# Recognizing Ferrous Iron Transporter A with a Helical Minibinder

The surface covered by the binder on ferrous iron transporter A, from Legionellales, centres on a helix bearing arginines and exposed leucines. Neighbouring loops and strands add hydroxyl groups, nonpolar side chains and accessible backbone.

Target sequence: MVNITELVQGDKVRLTSFGSTDMQYRRRLLSLGVTCGTEFSVVRLAPLGCPIQIEVRGTALTLRKEEANQLVLEYV

Starting binder, 80 residues: SLLSEAEIAAKAEKFANEVLGDQESALKAYMASGGKAGPSEEDQDIMELANFFQRDVLPNFAAWKRELVATIIEMIREDS

The two are predicted to dock like this:
């Protein structure tokens, strides 16, 4: 499994579990169409590593490392 | 066992309805603003939710709800 902090621009991953993320954060991700099995790619990573811009379902979303670092991901 | 299948389904349905409510509310707010996003991070989130709901959810509502409920059920099972 891979952590979001390990990703670089161009990486493609799949969400396998929400892990120990906060329930409010899960609610936000679900409302944006991020479900278990959803694939996304890293579009842009700021030099300091936050925020992270991803592409999911053809749409760009912005993630914060401190909220997303508990997501369970795997390389596609 | 800690939760029955019926209890899991009921919890998942409730949470799914909350997510759908957030999506509907975002679309309503976005439409009320004339399809304009404000400058704040929250205003951008509203636009993103509204766009997803309008493009992906509304044309395939039953399929989206099934996907949403399925994910939440798995989430509840992992937590139990």
């Amino acid at each position: 499994m891979v952590n979001i902090t390990e990703l670089v621009q161009g990486d493609k991953v799949r969400l396998t579990s929400f892990g120990s993320t906060d329930m409010q954060y899960r609610r936000r991700l679900l409302s944006l169409g991020v479900t278990c099995g959803t694939e996304f790619s890293v579009v842009r990573l700021a030099p300091l590593g936050c925020p992270i811009q991803i592409e999911v379902r053809g749409t760009a979303l912005t993630l914060r490392k401190e909220e997303a670092n508990q997501l369970v991901l795997e390389y596609v | 066992s800690l939760l029955s299948e019926a209890e899991i389904a009921a919890k998942a349905e409730k949470f799914a309805n909350e997510v759908l409510g957030d999506q509907e509310s975002a679309l309503k707010a976005y439409m009320a603003s004339g399809g304009k996003a404000g400058p704040s991070e929250e205003d951008q989130d509203i636009m993103e939710l509204a766009n997803f709901f309008q493009r992906d959810v509304l044309p395939n509502f039953a399929a989206w709800k099934r996907e949403l409920v399925a994910t939440i059920i798995e989430m509840i099972r992992e937590d139990s």

The target helix presents Met23, Leu30, Ser31 and Leu32 alongside the positively charged Arg26, Arg27 and Arg28. Phe18, Gly33, Thr35, Cys36 and Arg57 lie in loops, and Thr59 to Leu61 in a strand. Three binder helices cover this site.

Each design makes one swap in the best design so far. All structures and binding effects here are computed from modelled interfaces, not measured.

## 1. A9D

The A9D swap in the binder's first helix is predicted to be tolerated. Neither alanine nor aspartate makes steady contact with the target, which probably explains why the added charge matters little. The starting design is kept.

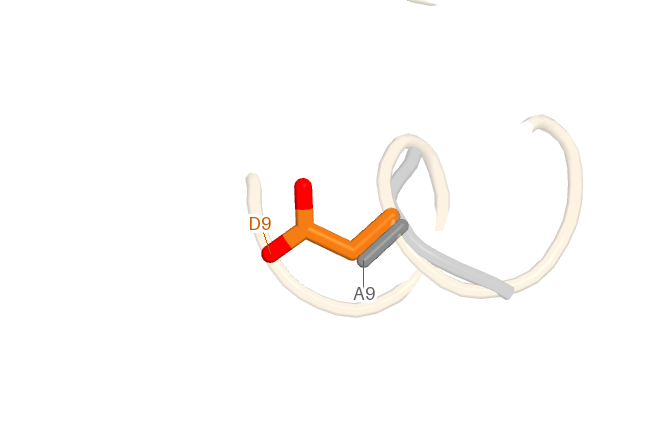
A9D, with the old side chain gray and the new one orange; target residues, blue in close-ups, are too distant to be drawn here. Throughout, dashed lines are the polar contacts of just the one model drawn; the text goes by what most predictions agree on, which may be fewer bonds.

## 2. Q23Y

With Q23Y, also in the first helix, the design is far less likely to bind, by the model. Gln23 rests against the target's Ser31 and hydrogen-bonds to its backbone. With tyrosine, no reliable bound arrangement emerges. The rigid ring may be unable to fit where the flexible amide reaches the main chain. Gln23 stays.

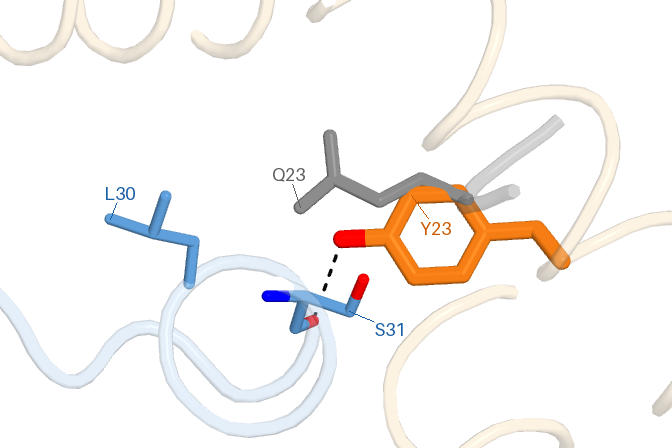
Q23Y beside the target's Leu30 and Ser31.

## 3. E18D

E18D leaves predicted binding about the same. Glu18, in the first helix, forms a salt bridge with the target's Arg27, and the shorter aspartate keeps that bridge while lying against the arginine. Either length of acid appears to serve, and Glu18 is retained.

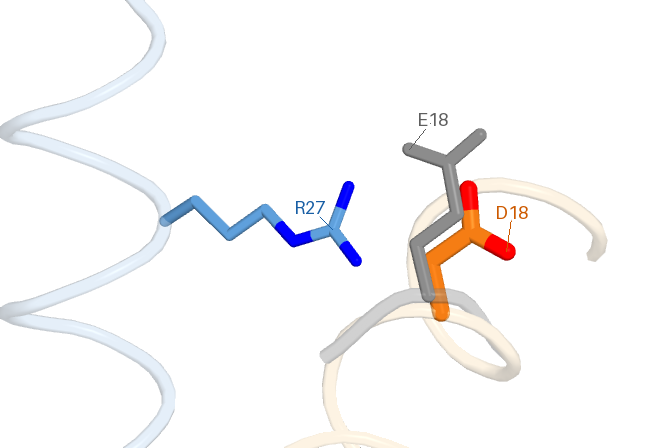
E18D with the target's Arg27.

## 4. T71L

After T71L in the third helix, the modelled interface deteriorates sharply. Thr71 nestles among the target's Phe18, Leu30, Thr35 and Cys36 and hydrogen-bonds to the Cys36 backbone. Leucine touches only Thr35. The binder shifts, its Trp64 and Glu67 lose hold of Thr35, and its Phe52 gains contact with the target's Ser31. A larger side chain without a hydroxyl seems to pry this region apart, so Thr71 stays.

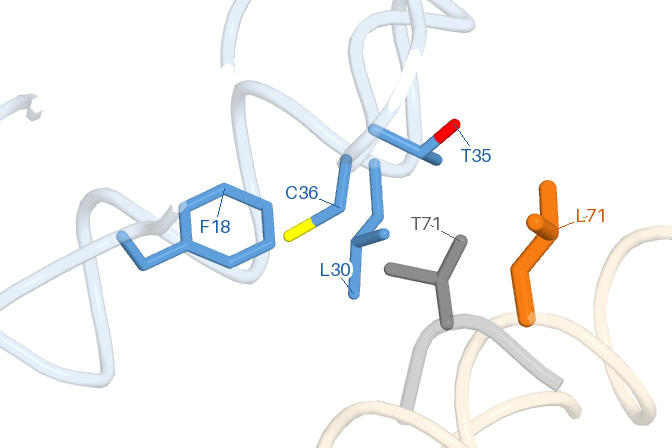
T71L among the target's Phe18, Leu30, Thr35 and Cys36.

## 5. V19Q

V19Q is predicted to be severely damaging. Val19, in the first helix, sits against the target's Leu30 and Ser31, whereas the glutamine variant cannot be placed on the target with confidence. A long polar side chain is probably ill suited to this close, largely nonpolar fit. The swap is dropped.

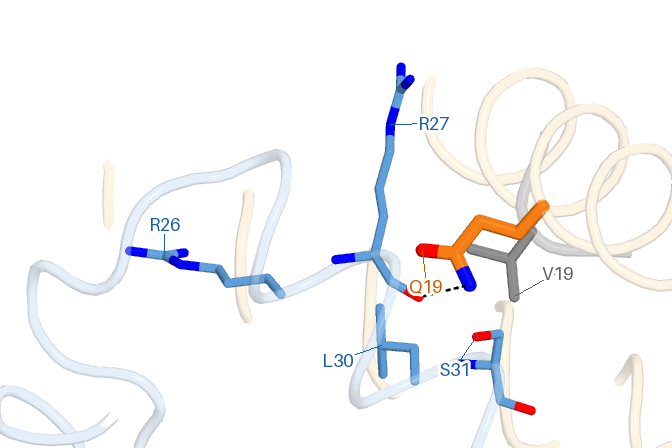
V19Q with the target's Arg26, Arg27, Leu30 and Ser31.

## 6. M75V

Predicted binding is weaker with M75V. From the third helix, Met75 spans the target's Phe18, Met23 and Arg26. Valine still meets Phe18 and Arg26 but misses Met23, suggesting that methionine's reach is useful here. Met75 remains.

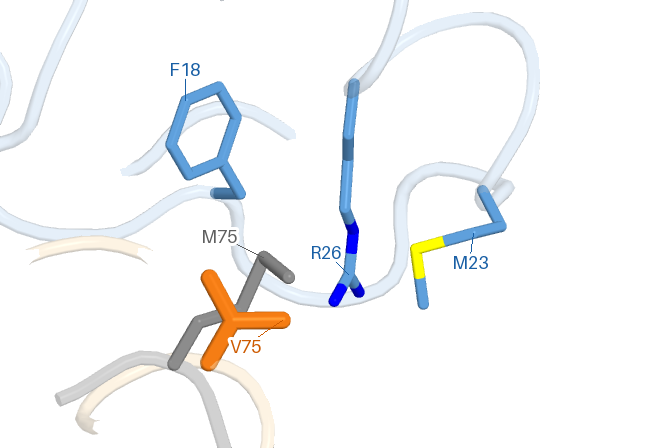
M75V facing the target's Phe18, Met23 and Arg26.

## 7. E18W

The E18W design is less likely to bind, by the model. Tryptophan lies against the target's Arg27 but cannot form glutamate's salt bridge. Since aspartate is tolerated here, negative charge appears to be worth more than a broad aromatic contact. Glu18 is kept.

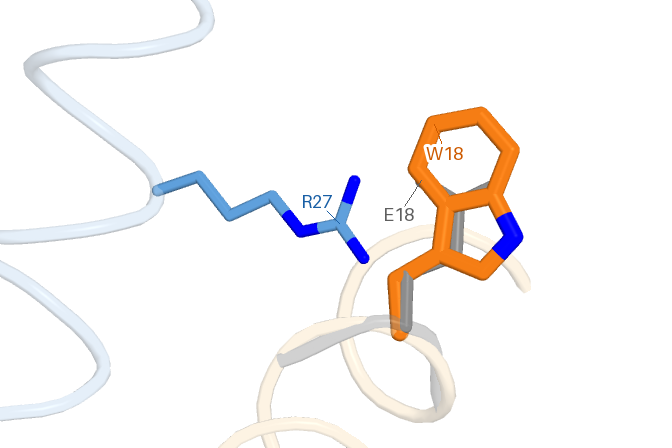
E18W next to the target's Arg27.

## 8. E48K

E48K, in the second helix, is predicted to be advantageous. Glu48 leans on the target's Leu61, while lysine lies against Thr59 and hydrogen-bonds to the backbone of Ala60 in the same strand. The gain could reflect this new fit or the removal of an acid from a spot where it has no salt bridge. Lys48 is carried forward in the best design so far.

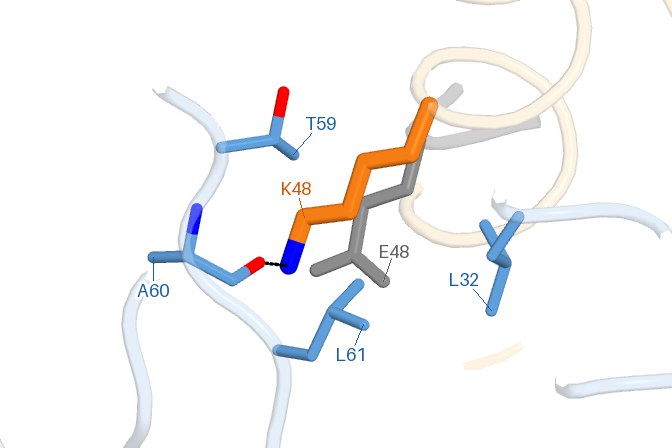
E48K with the target's Leu32, Thr59, Ala60 and Leu61.

## 9. L49V

With the neighbouring swap L49V, the modelled interface improves. Both side chains touch the target's Ser31 and Leu32, and elsewhere the binder's Thr71 loses contact with the target's Leu30. These contacts do not explain the gain, though a smaller residue may sit more comfortably against the target helix. Val49 joins Lys48 in the best design so far.

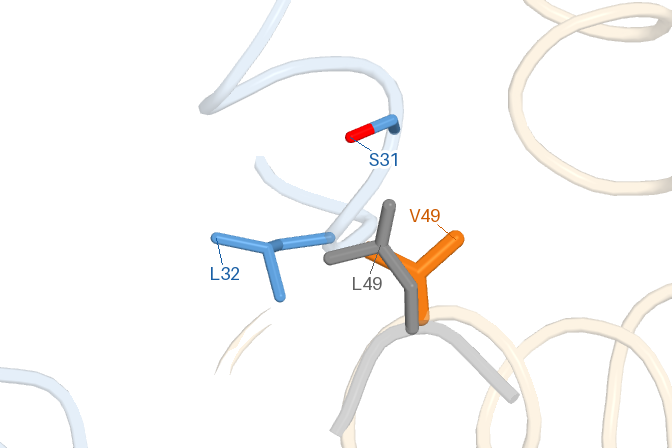
L49V against the target's Ser31 and Leu32.

## 10. F52Q

F52Q makes predicted binding weaker. The ring of Phe52, in the second helix, covers the target's Leu32, Gly33 and Arg57, while glutamine only grazes these residues and Ser31. Glycine leaves the backbone exposed, and a flat ring probably covers such a surface better than a flexible amide. Phe52 stays.

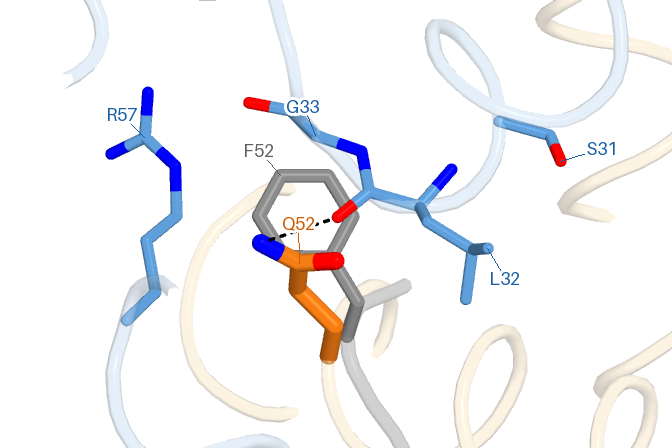
F52Q near the target's Ser31, Leu32, Gly33 and Arg57.

## 11. D45Y

By the model, the D45Y design is about as likely to bind as the best design so far. Asp45, in the second helix, forms a salt bridge with the target's Arg28; tyrosine instead rests on Arg28 and Leu32. The binder's Glu42 now pairs with Arg28, while its Val19 loses contact with the target's Ser31. Gains and losses plausibly cancel, and Asp45 is retained.

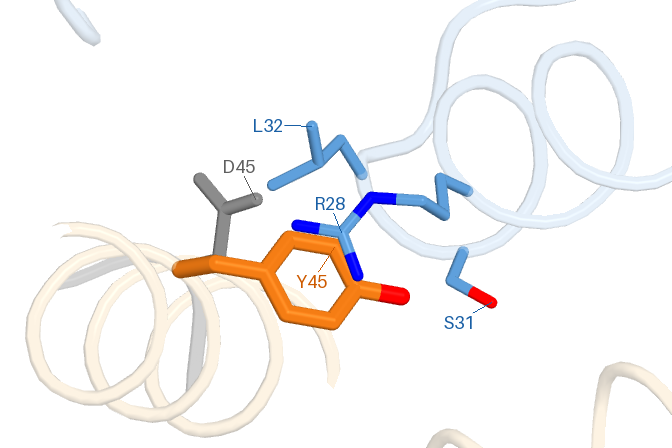
D45Y with the target's Arg28, Ser31 and Leu32.

## 12. F15Y

F15Y in the first helix is predicted to be tolerated. Phe15 touches the target's Met23, Arg27 and Leu30, but tyrosine keeps only Arg27, and the binder's Met75 also parts from Met23. The contacts do not show why these losses cost so little. The swap is not carried forward.

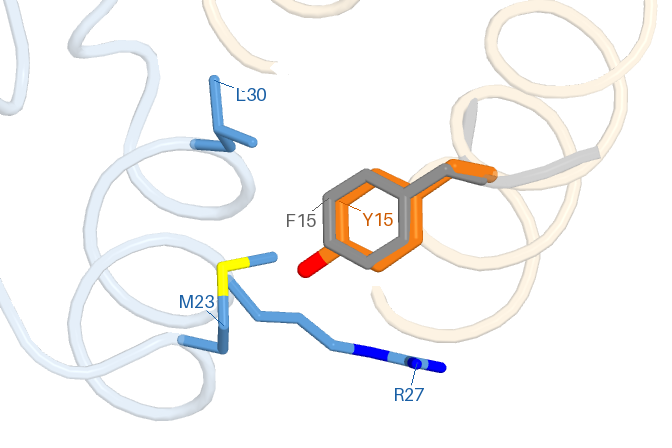
F15Y beside the target's Met23, Arg27 and Leu30.

## 13. E78H

The modelled interface holds steady with E78H. Glu78, near the end of the third helix, hydrogen-bonds to the target's Ser17, which histidine merely brushes. That bond may contribute little, as is common where water competes for polar groups. Glu78 remains.

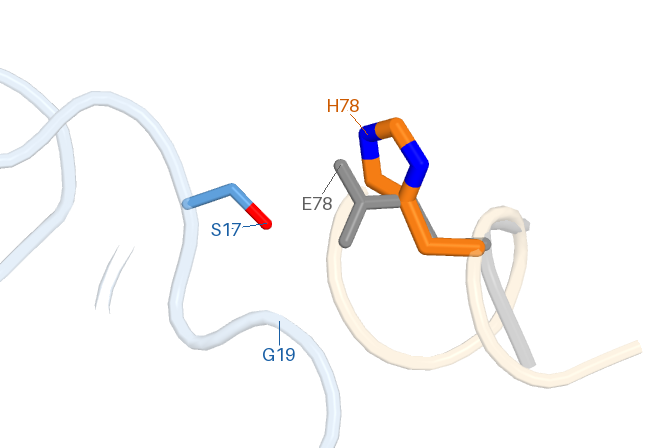
E78H near the target's Ser17 and Gly19.

## 14. K48I

Predicted binding is essentially unchanged by K48I. Isoleucine gives up lysine's hydrogen bond to the target's Ala60, keeps Thr59 and adds Leu32 and Leu61. Contact with Leu32 is also gained by the binder's Asp45 and lost by its Phe52, while its Glu67 loses a salt bridge to the target's Arg57.

Neither positive charge nor the backbone bond therefore seems essential at this position. Lysine and isoleucine both reach Thr59 and lack glutamate's negative charge, and either feature could matter. Lys48 is kept.

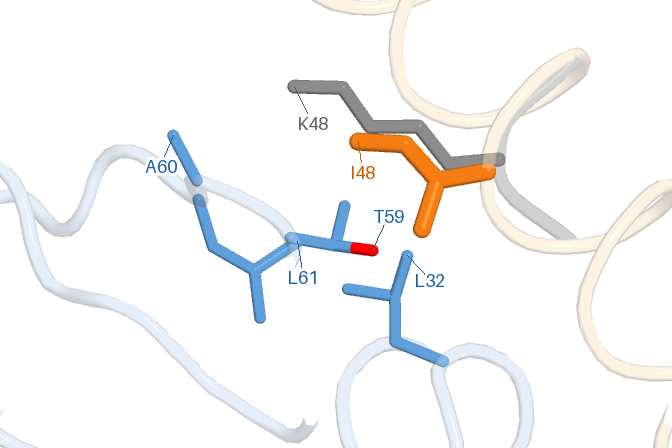
K48I with the target's Leu32, Thr59, Ala60 and Leu61.

## 15. V49T

The V49T swap is predicted to be tolerated. Threonine keeps valine's contact with the target's Ser31 but loses Leu32. The two side chains share a compact, branched shape, so size may count for more here than strictly nonpolar character. Val49 stays.

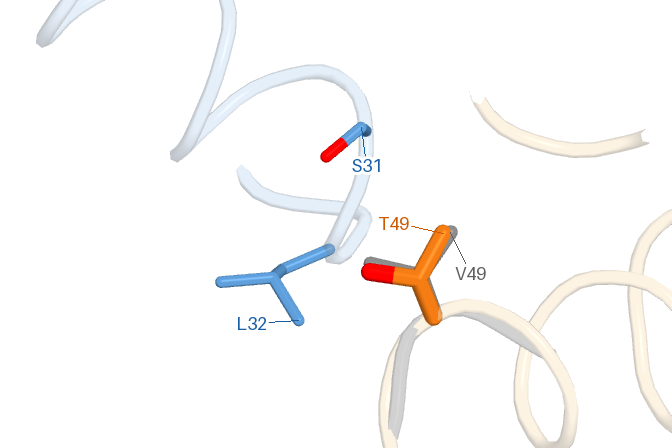
V49T beside the target's Ser31 and Leu32.

## 16. N51E

With N51E, the modelled interface neither improves nor deteriorates appreciably. Although this second-helix position adjoins the binder's Phe52, neither asparagine nor glutamate engages the target steadily, so the new charge apparently finds no partner. Asn51 is retained.

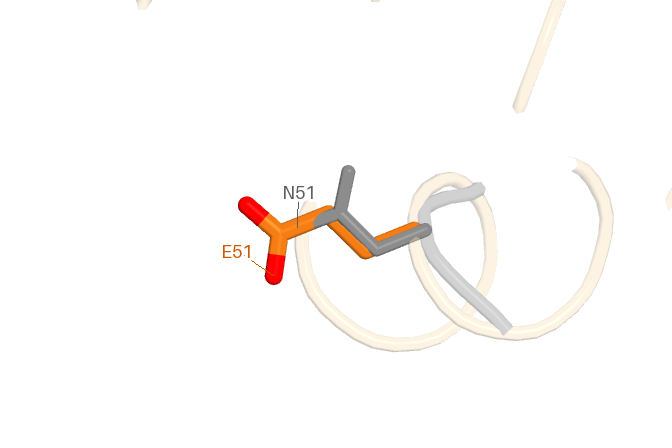
N51E, with no target residue close enough to be drawn.

## The resulting interface

The best design overall carries E48K and L49V. Its predicted binding is far stronger than that of the start, and its interface is modelled with confidence. It also shows a salt bridge from the binder's Glu41 to the target's Arg64, which cannot be assigned to either swap alone.

Final sequence: SLLSEAEIAAKAEKFANEVLGDQESALKAYMASGGKAGPSEEDQDIMKVANFFQRDVLPNFAAWKRELVATIIEMIREDS

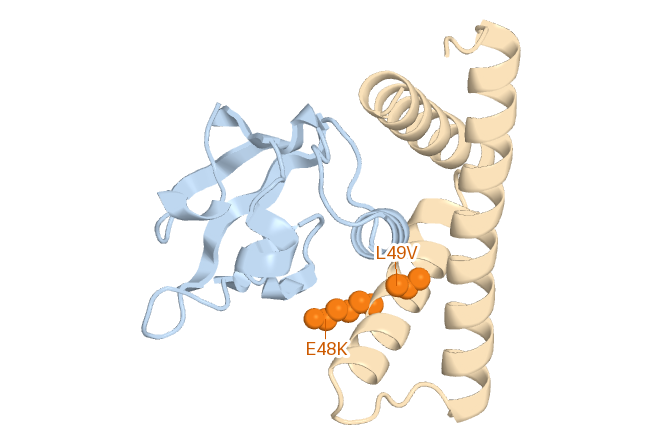
The whole final complex, with the target pale blue, the binder pale orange and the side chains changed by E48K and L49V as orange spheres.

The predictions favor a close fit around the target's Leu30, Ser31 and the following loop. On the binder, this means a compact nonpolar Val19, with Gln23 and the small Thr71 hydrogen-bonding to the target backbone. Around them, the preferred side chains are an aromatic Phe52 over the target's Gly33, a long Met75 reaching its Met23, and an acid at position 18 facing its Arg27. In the second helix, the model favors lysine or isoleucine over glutamate at 48, and valine or threonine over leucine at 49.

Binder positions 9, 15, 45, 51 and 78 accept the swaps tried. The changes most worth avoiding, by the model, are bulky replacements for the backbone-bonding residues at 23 and 71 and a long polar side chain at 19. Smaller predicted penalties follow from losing the ring at 52, the reach at 75 or the acid at 18.